Researcher: How does a small protein grip a surface that mixes strands needing hydrogen bonds, greasy side chains and scattered charges? Our target is an endonuclease/exonuclease/phosphatase domain-containing protein from Mytilus coruscus.

Target sequence: MMDYTVYRKDRPPSTNNLSYGGVLVAITTNLLSEEIRDLQTDSESIWVQINMTNVRKLIVGSYYRPPSDNGTSIEQLKTSLDRINQNAKSTIILGGDFNLGHINWDIPCTIPSKPDIKLHEQLLNIINEHSLEQIVKKPTRGDRTLDLILTNIPSIVNKVETMPPIGNADHDIVYAECALSLKRNKKITRKTN

Starting 63-residue minibinder: MSELDKKAVELAKKVLEAVNEKSDVEDNPELERIVFIFYKGVPVEGGKTKTPFIIAKLLKKKQ

Modelled complex:
Amino acid sequence: MMDYTVYRKDRPPSTNNLSYGGVLVAITTNLLSEEIRDLQTDSESIWVQINMTNVRKLIVGSYYRPPSDNGTSIEQLKTSLDRINQNAKSTIILGGDFNLGHINWDIPCTIPSKPDIKLHEQLLNIINEHSLEQIVKKPTRGDRTLDLILTNIPSIVNKVETMPPIGNADHDIVYAECALSLKRNKKITRKTN
Amino acid sequence: MSELDKKAVELAKKVLEAVNEKSDVEDNPELERIVFIFYKGVPVEGGKTKTPFIIAKLLKKKQ
Repeated sequence: MMDYTVYRKDRPPSTNNLSYGGVLVAITTNLLSEEIRDLQTDSESIWVQINMTNVRKLIVGSYYRPPSDNGTSIEQLKTSLDRINQNAKSTIILGGDFNLGHINWDIPCTIPSKPDIKLHEQLLNIINEHSLEQIVKKPTRGDRTLDLILTNIPSIVNKVETMPPIGNADHDIVYAECALSLKRNKKITRKTN
Repeated sequence: MSELDKKAVELAKKVLEAVNEKSDVEDNPELERIVFIFYKGVPVEGGKTKTPFIIAKLLKKKQ
């Protein structure tokens, strides 16, 4: 029995590497969710809305940037972010393997004299333009942070941790534990004492 | 449901068990805890995939 709704975008057949590629989002079935097809591009990304009872939508994205990308995939990610309606308040949680390891996330800035500096700057510009914060501060593969979590509401994040991979994967597992409000704060405050 | 979907769900359950053991978030009745897990690679026969995935799970309060 499956207790998750799975949303997938598989790599096109012309790549013809069965079992390798694509992106996936799995949402526990006790959360109401649906794919946001209007955010689709040609990049390896998938976007899912989780319906909450508060005023904010929760938008979850999964993204993979192939190492061979020359900036097209990053620009398509920007297109998806641009389409998110800025007049509606949304919480964004975007996770992915960006394969861009030359950013000092403490500042943040690109690391001088490293390859692909323009691609790293392109990512930082998109993050800044959309008021996102990268919250993974630990290496995810070797001494590099390639797997990122971006959010526009970092205050909901209680912790971000890495764990050793399960099985024979070569990237660490990254998780973010978040606290989300399910109801407004007025009914409980009517105490008589 | 595909074999890849089943393996993704199985992996999610293993990760969530480990996260629940490590969780230190204080119980707050106005908040629910959701874990987002990003993992590259779902094990399949003959190799692994480069499928980054996100699991959103409602963590229940400890009773």

Modeller: The binder offers two strands for backbone pairing and a helix to cover neighbouring side chains. Every structure and effect here is a computed prediction, not a measurement.

Researcher: Does S2→Q/L31→F undermine what the starting binder does well?

Modeller: No, it is predicted to keep pace. Binder F31, on the first strand, sits more snugly against target S181, while position 2 loses a faint contact with target R8. The starting design stays.

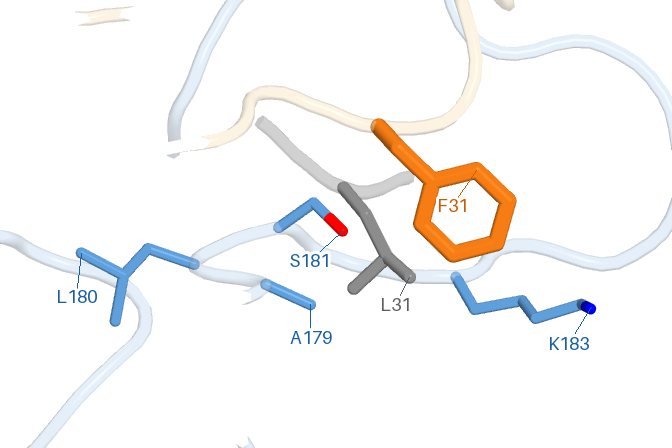
L31→F near target L180 and S181, with the old side chain gray, the new orange and the target blue. These views use one predicted model apiece and draw its polar contacts as dashes; the text counts only contacts that most of the models share.

Researcher: Would A18→K/F38→L tighten or loosen the grip?

Modeller: Tighten it, in the prediction. The longer K18 reaches from the helix to lie against target M163. On the first strand, L38 keeps the backbone bond to target V174 and extends its packing from target G95 to G96 and D147. Leucine may fit this glycine-lined spot better, though either mutation could be responsible. Both carry forward.

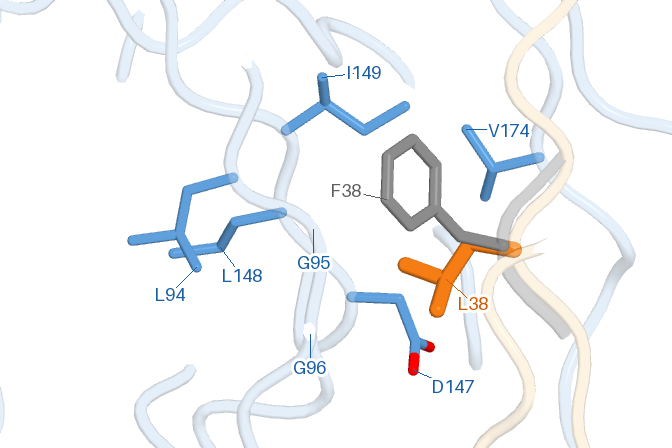
F38→L beside target G95, G96, D147 and V174.

Researcher: Where does E30→D/I37→E land relative to the best design so far?

Modeller: Below it, as modelled. The binder shifts, and its loop position 30 loses a backbone bond to target L182. Binder E37 puts a charge near hydrophobic target I173 and V174, plausibly a poor match.

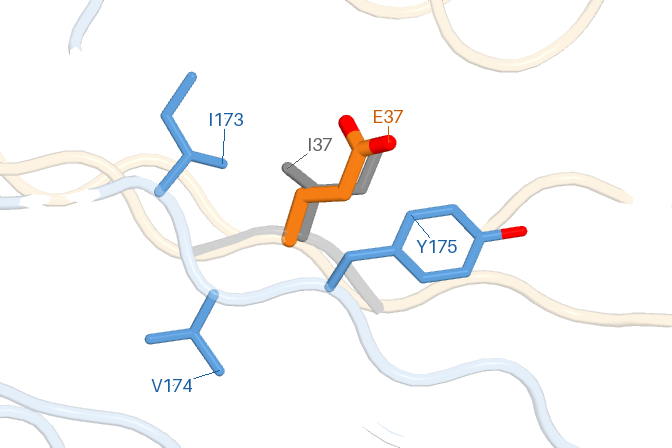
I37→E near target I173, V174 and Y175.

Researcher: Does I37→M/L38→Q improve binding?

Modeller: No, predicted binding declines. Binder M37 gains packing with target Y175 and Q38 hydrogen-bonds to the target G96 backbone, but packing with target D147 goes as the binder shifts. The new bond may not repay stripping water from an amide.

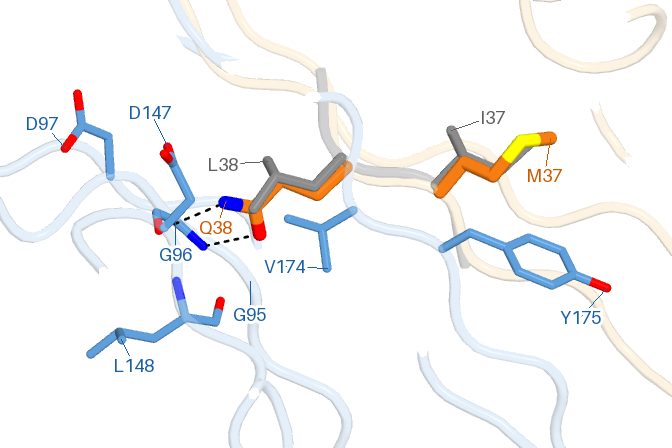
I37→M/L38→Q with target G96, D147 and Y175.

Researcher: Would you expect K22→L/I37→E to destabilise the complex?

Modeller: Yes, it is likely destabilised. Helix position 22 trades a hydrogen bond to target K159 for contact with target M163, which binder K18 loses. In the shifted binder, E37 only grazes target V25. Both variants with this glutamate fall behind, though neither isolates it.

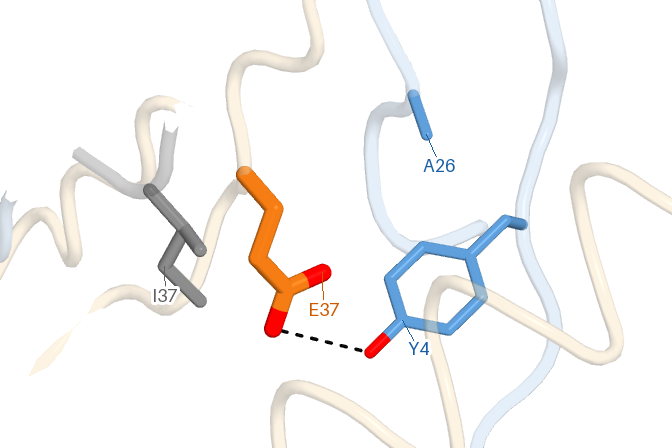
I37→E near target Y4 and A26, with the old binder overlaid on the new pose.

Researcher: Does F36→T/L38→T undermine the best design so far?

Modeller: Yes, the prediction worsens, and the binder docks differently. Its first strand loses backbone bonds to target A176 and V174, along with the ring's contacts with target L58, I93 and C178. Threonines are probably too small and polar to anchor it.

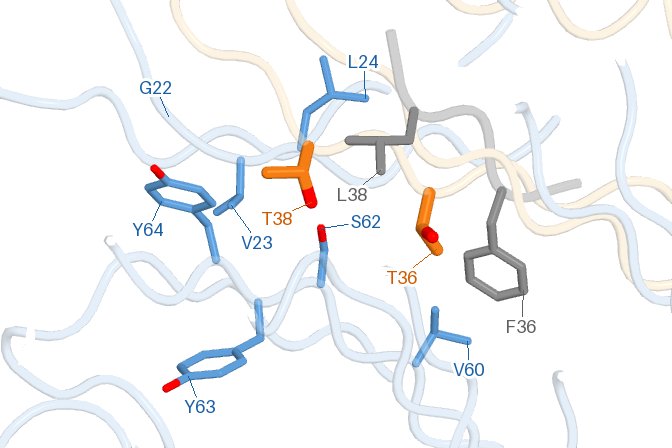
F36→T/L38→T, overlaid near target V23, V60 and Y64.

Researcher: Would L38→P/F53→M tighten or loosen the grip?

Modeller: Loosen it, as computed. Proline has no amide hydrogen, and binder P38 loses the backbone bond to target V174. On the second strand, position 53 gives up pairing with target L24 and A26 and merely rests against that leucine as the binder shifts.

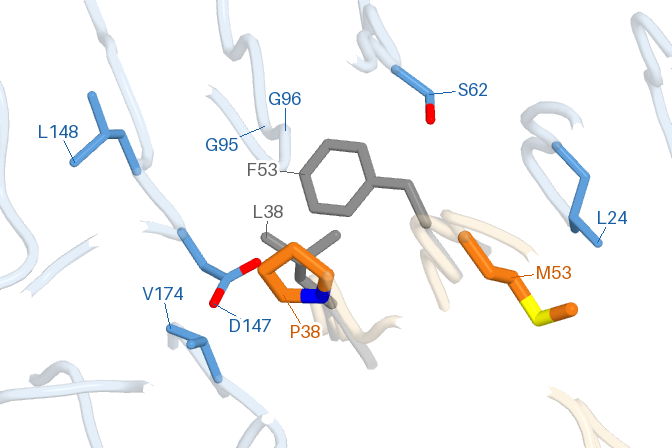
L38→P/F53→M with target L24, D147 and V174.

Researcher: Where does L4→I/L16→M land?

Modeller: Above the best design so far, by prediction. On the helix, L4 only brushes target Y20, whereas I4 settles against target R8 and Y20. Binder A8, A12 and V15 gain contacts too, although others are lost. Position 16 stays at the fringe of target Y4. The helix may seat better overall, and both mutations are kept.

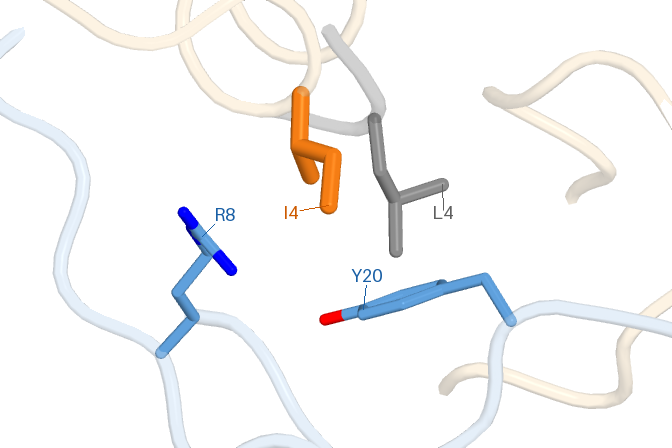
L4→I, overlaid beside target R8 and Y20.

Researcher: Is binding improved with E32→F/K40→V?

Modeller: No, it is predicted to decline. Binder F32 gains contact with target L180, but V40 loses the lysine's salt bridge to target D97 and packing with target H171. Losing that charge pair probably outweighs the added hydrophobic contact.

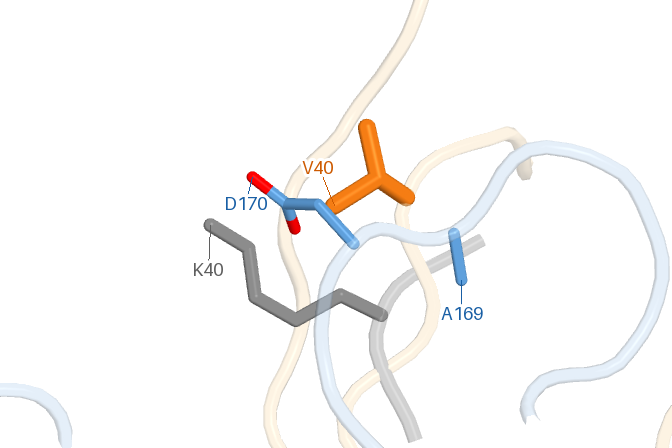
K40→V, overlaid near target A169 and D170.

Researcher: Would A12→M/K48→R destabilise the complex?

Modeller: Yes, that is the expectation. Helix residue M12 adds contact with target A26, and loop residue R48 gains a salt bridge to target D170 and a bond to the target N168 backbone. Binder A8 loses target V6, but the contacts don't readily explain the decline.

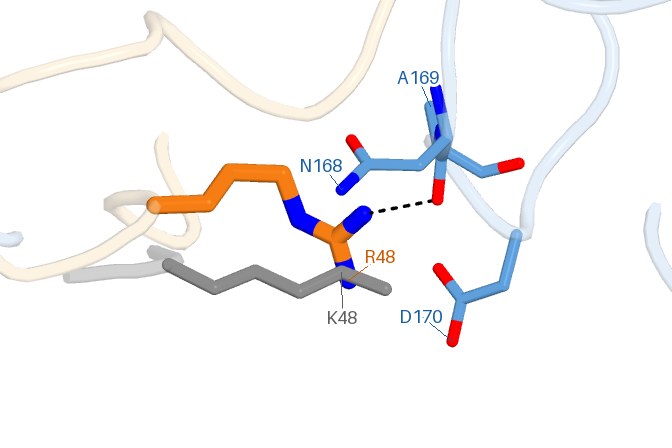
K48→R beside target N168, A169 and D170.

Researcher: Does R33→L/F53→R undermine the existing interface?

Modeller: Yes, severely, in the prediction. Binder position 33 loses its salt bridge to target E177. Position 53 leaves target L24 for acidic target D97 and D170 in a different docking arrangement. New salt bridges apparently cannot make up for the original fit.

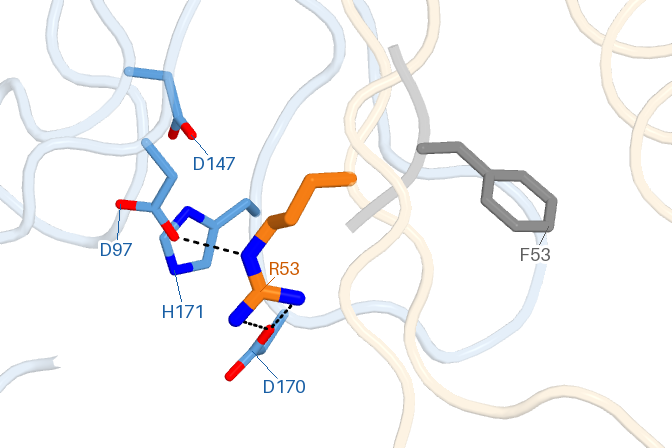
F53→R, overlaid near target D97, D170 and H171.

Researcher: Would M1→K/F36→Y tighten or loosen the grip?

Modeller: Loosen it greatly, as modelled. The binder shifts, and its first residue lets go of target M2. Binder Y36 still meets target V60 and I93, but loses target L58, C178 and the backbone bond to A176. This greasy pocket may resist burying a hydroxyl.

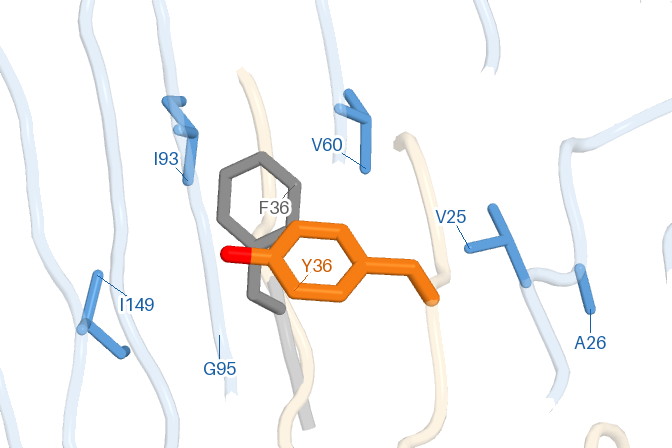
F36→Y, overlaid among target V25, V60 and I93.

Researcher: Where does V42→P/P52→V land against the best design so far?

Modeller: Above it, by prediction. Loop position 42 has no lasting target contact either way. On the second strand, V52 leans against target L24, replacing proline's contacts with target V23, S62 and Y64 and its backbone pairing. The binder shifts, and its E30 and E32 gain backbone bonds to target L182 and L180. Valine's preference for strands may help, as might a stiffer loop. Both carry forward.

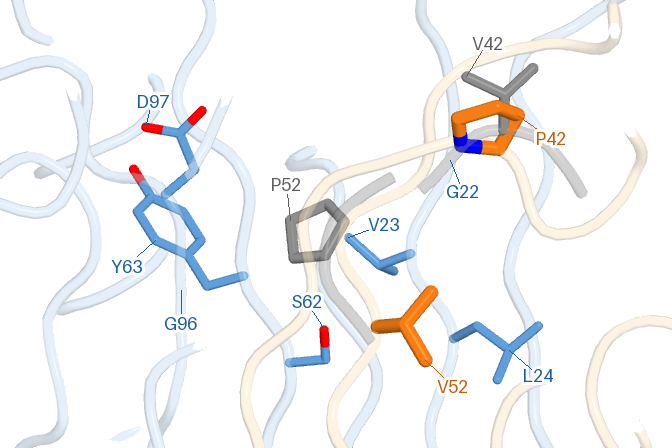
V42→P/P52→V with target V23, L24 and S62.

Researcher: Does E32→D/A56→V improve binding?

Modeller: No, predicted binding falls sharply. Binder position 32 loses its backbone bond to target L180, and position 56 leaves target Y4. The binder sits differently, so its D32 salt bridge to target R184 belongs to another arrangement.

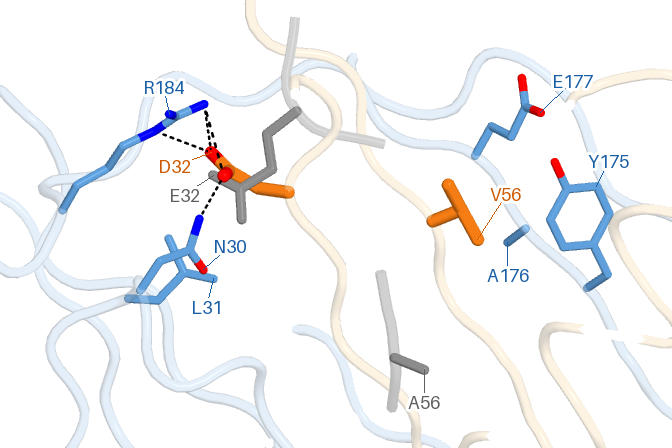
E32→D/A56→V, overlaid near target N30, A176 and R184.

Researcher: Would you expect P42→V/F53→V to destabilise the complex?

Modeller: Yes, it is likely destabilised. Binder position 42 still has no stable contact. Binder V53 keeps its backbone bonds but exchanges target I93 and L94 for S62, while binder F36 loses target L58 and C178. Valine may underfill the space the ring occupies.

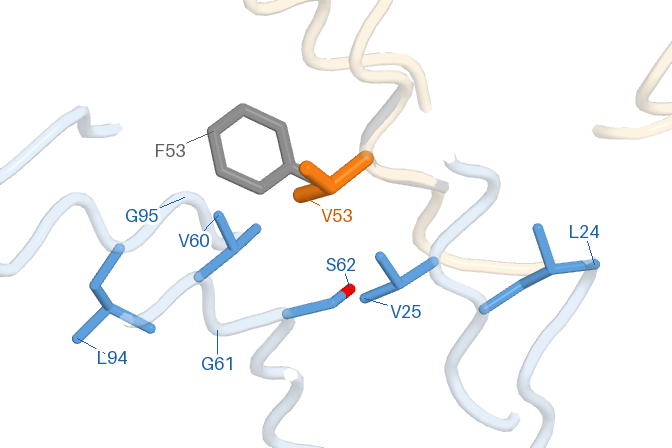
F53→V among target L24, S62, L94 and G95.

Researcher: Does K18→R/I54→V undermine the best design so far?

Modeller: No, it keeps pace in the prediction. Binder R18 retains target M163 and trades packing with target I166 for a bond to the target P164 backbone. Binder V54 gains contact with target Y4. Gains and losses seem to cancel, and neither mutation is kept.

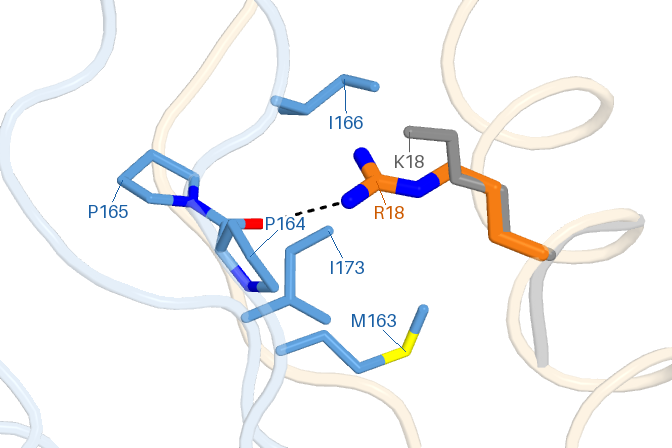
K18→R beside target M163, P164 and I166.

Researcher: Would F53→V/A56→V tighten or loosen the grip?

Modeller: Loosen it greatly, as computed. The binder docks differently, with position 53 losing its pairing to target L24 and A26, and position 56 losing target Y4. Both variants containing A56→V fare this badly, suggesting little room there, though it never appears alone.

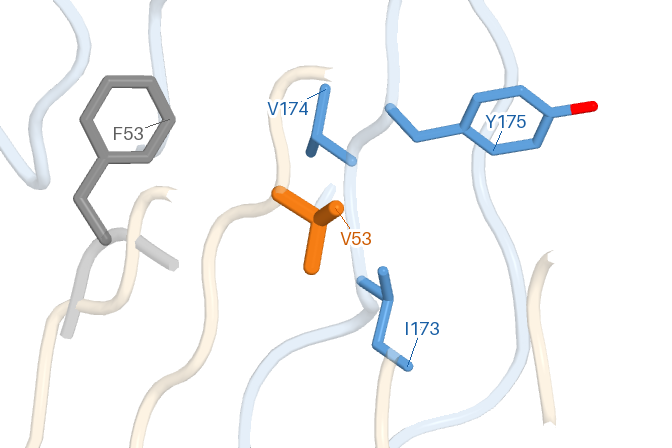
F53→V, overlaid near target I173, V174 and Y175.

Researcher: Which design is best overall?

Modeller: The one carrying L4→I/L16→M/A18→K/F38→L/V42→P/P52→V. It is predicted to be far better than the start, with a confidently modelled interface.

Its sequence: MSEIDKKAVELAKKVMEKVNEKSDVEDNPELERIVFILYKGPPVEGGKTKTVFIIAKLLKKKQ

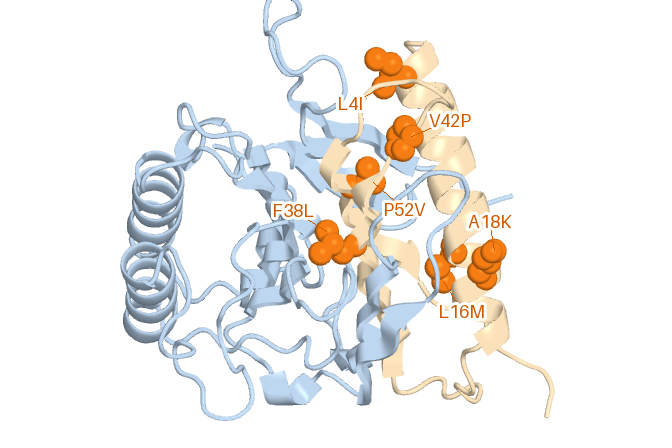
The final complex, with the target pale blue, the binder pale orange and the mutated side chains as orange spheres.

Researcher: What does this target want from a binder?

Modeller: The predictions favor two backbone-paired strands with well-fitted hydrophobic side chains: binder F36 against target L58, I93 and C178, L38 over target G95 and G96, and F53 against target I93 to G95. They also favor a lysine at 40 for target D97, a valine at 52 for target L24, and a helix whose I4 and K18 reach target R8 and M163. Arginine also seems tolerated at 18.

They disfavor polar residues at binder positions 36 to 38, proline at 38, smaller or charged replacements at 53, and valine at 40 or 56. Because the mutations come in pairs, each preference is an inference. Above all, they favor preserving strand pairing and packing over adding a salt bridge at their expense.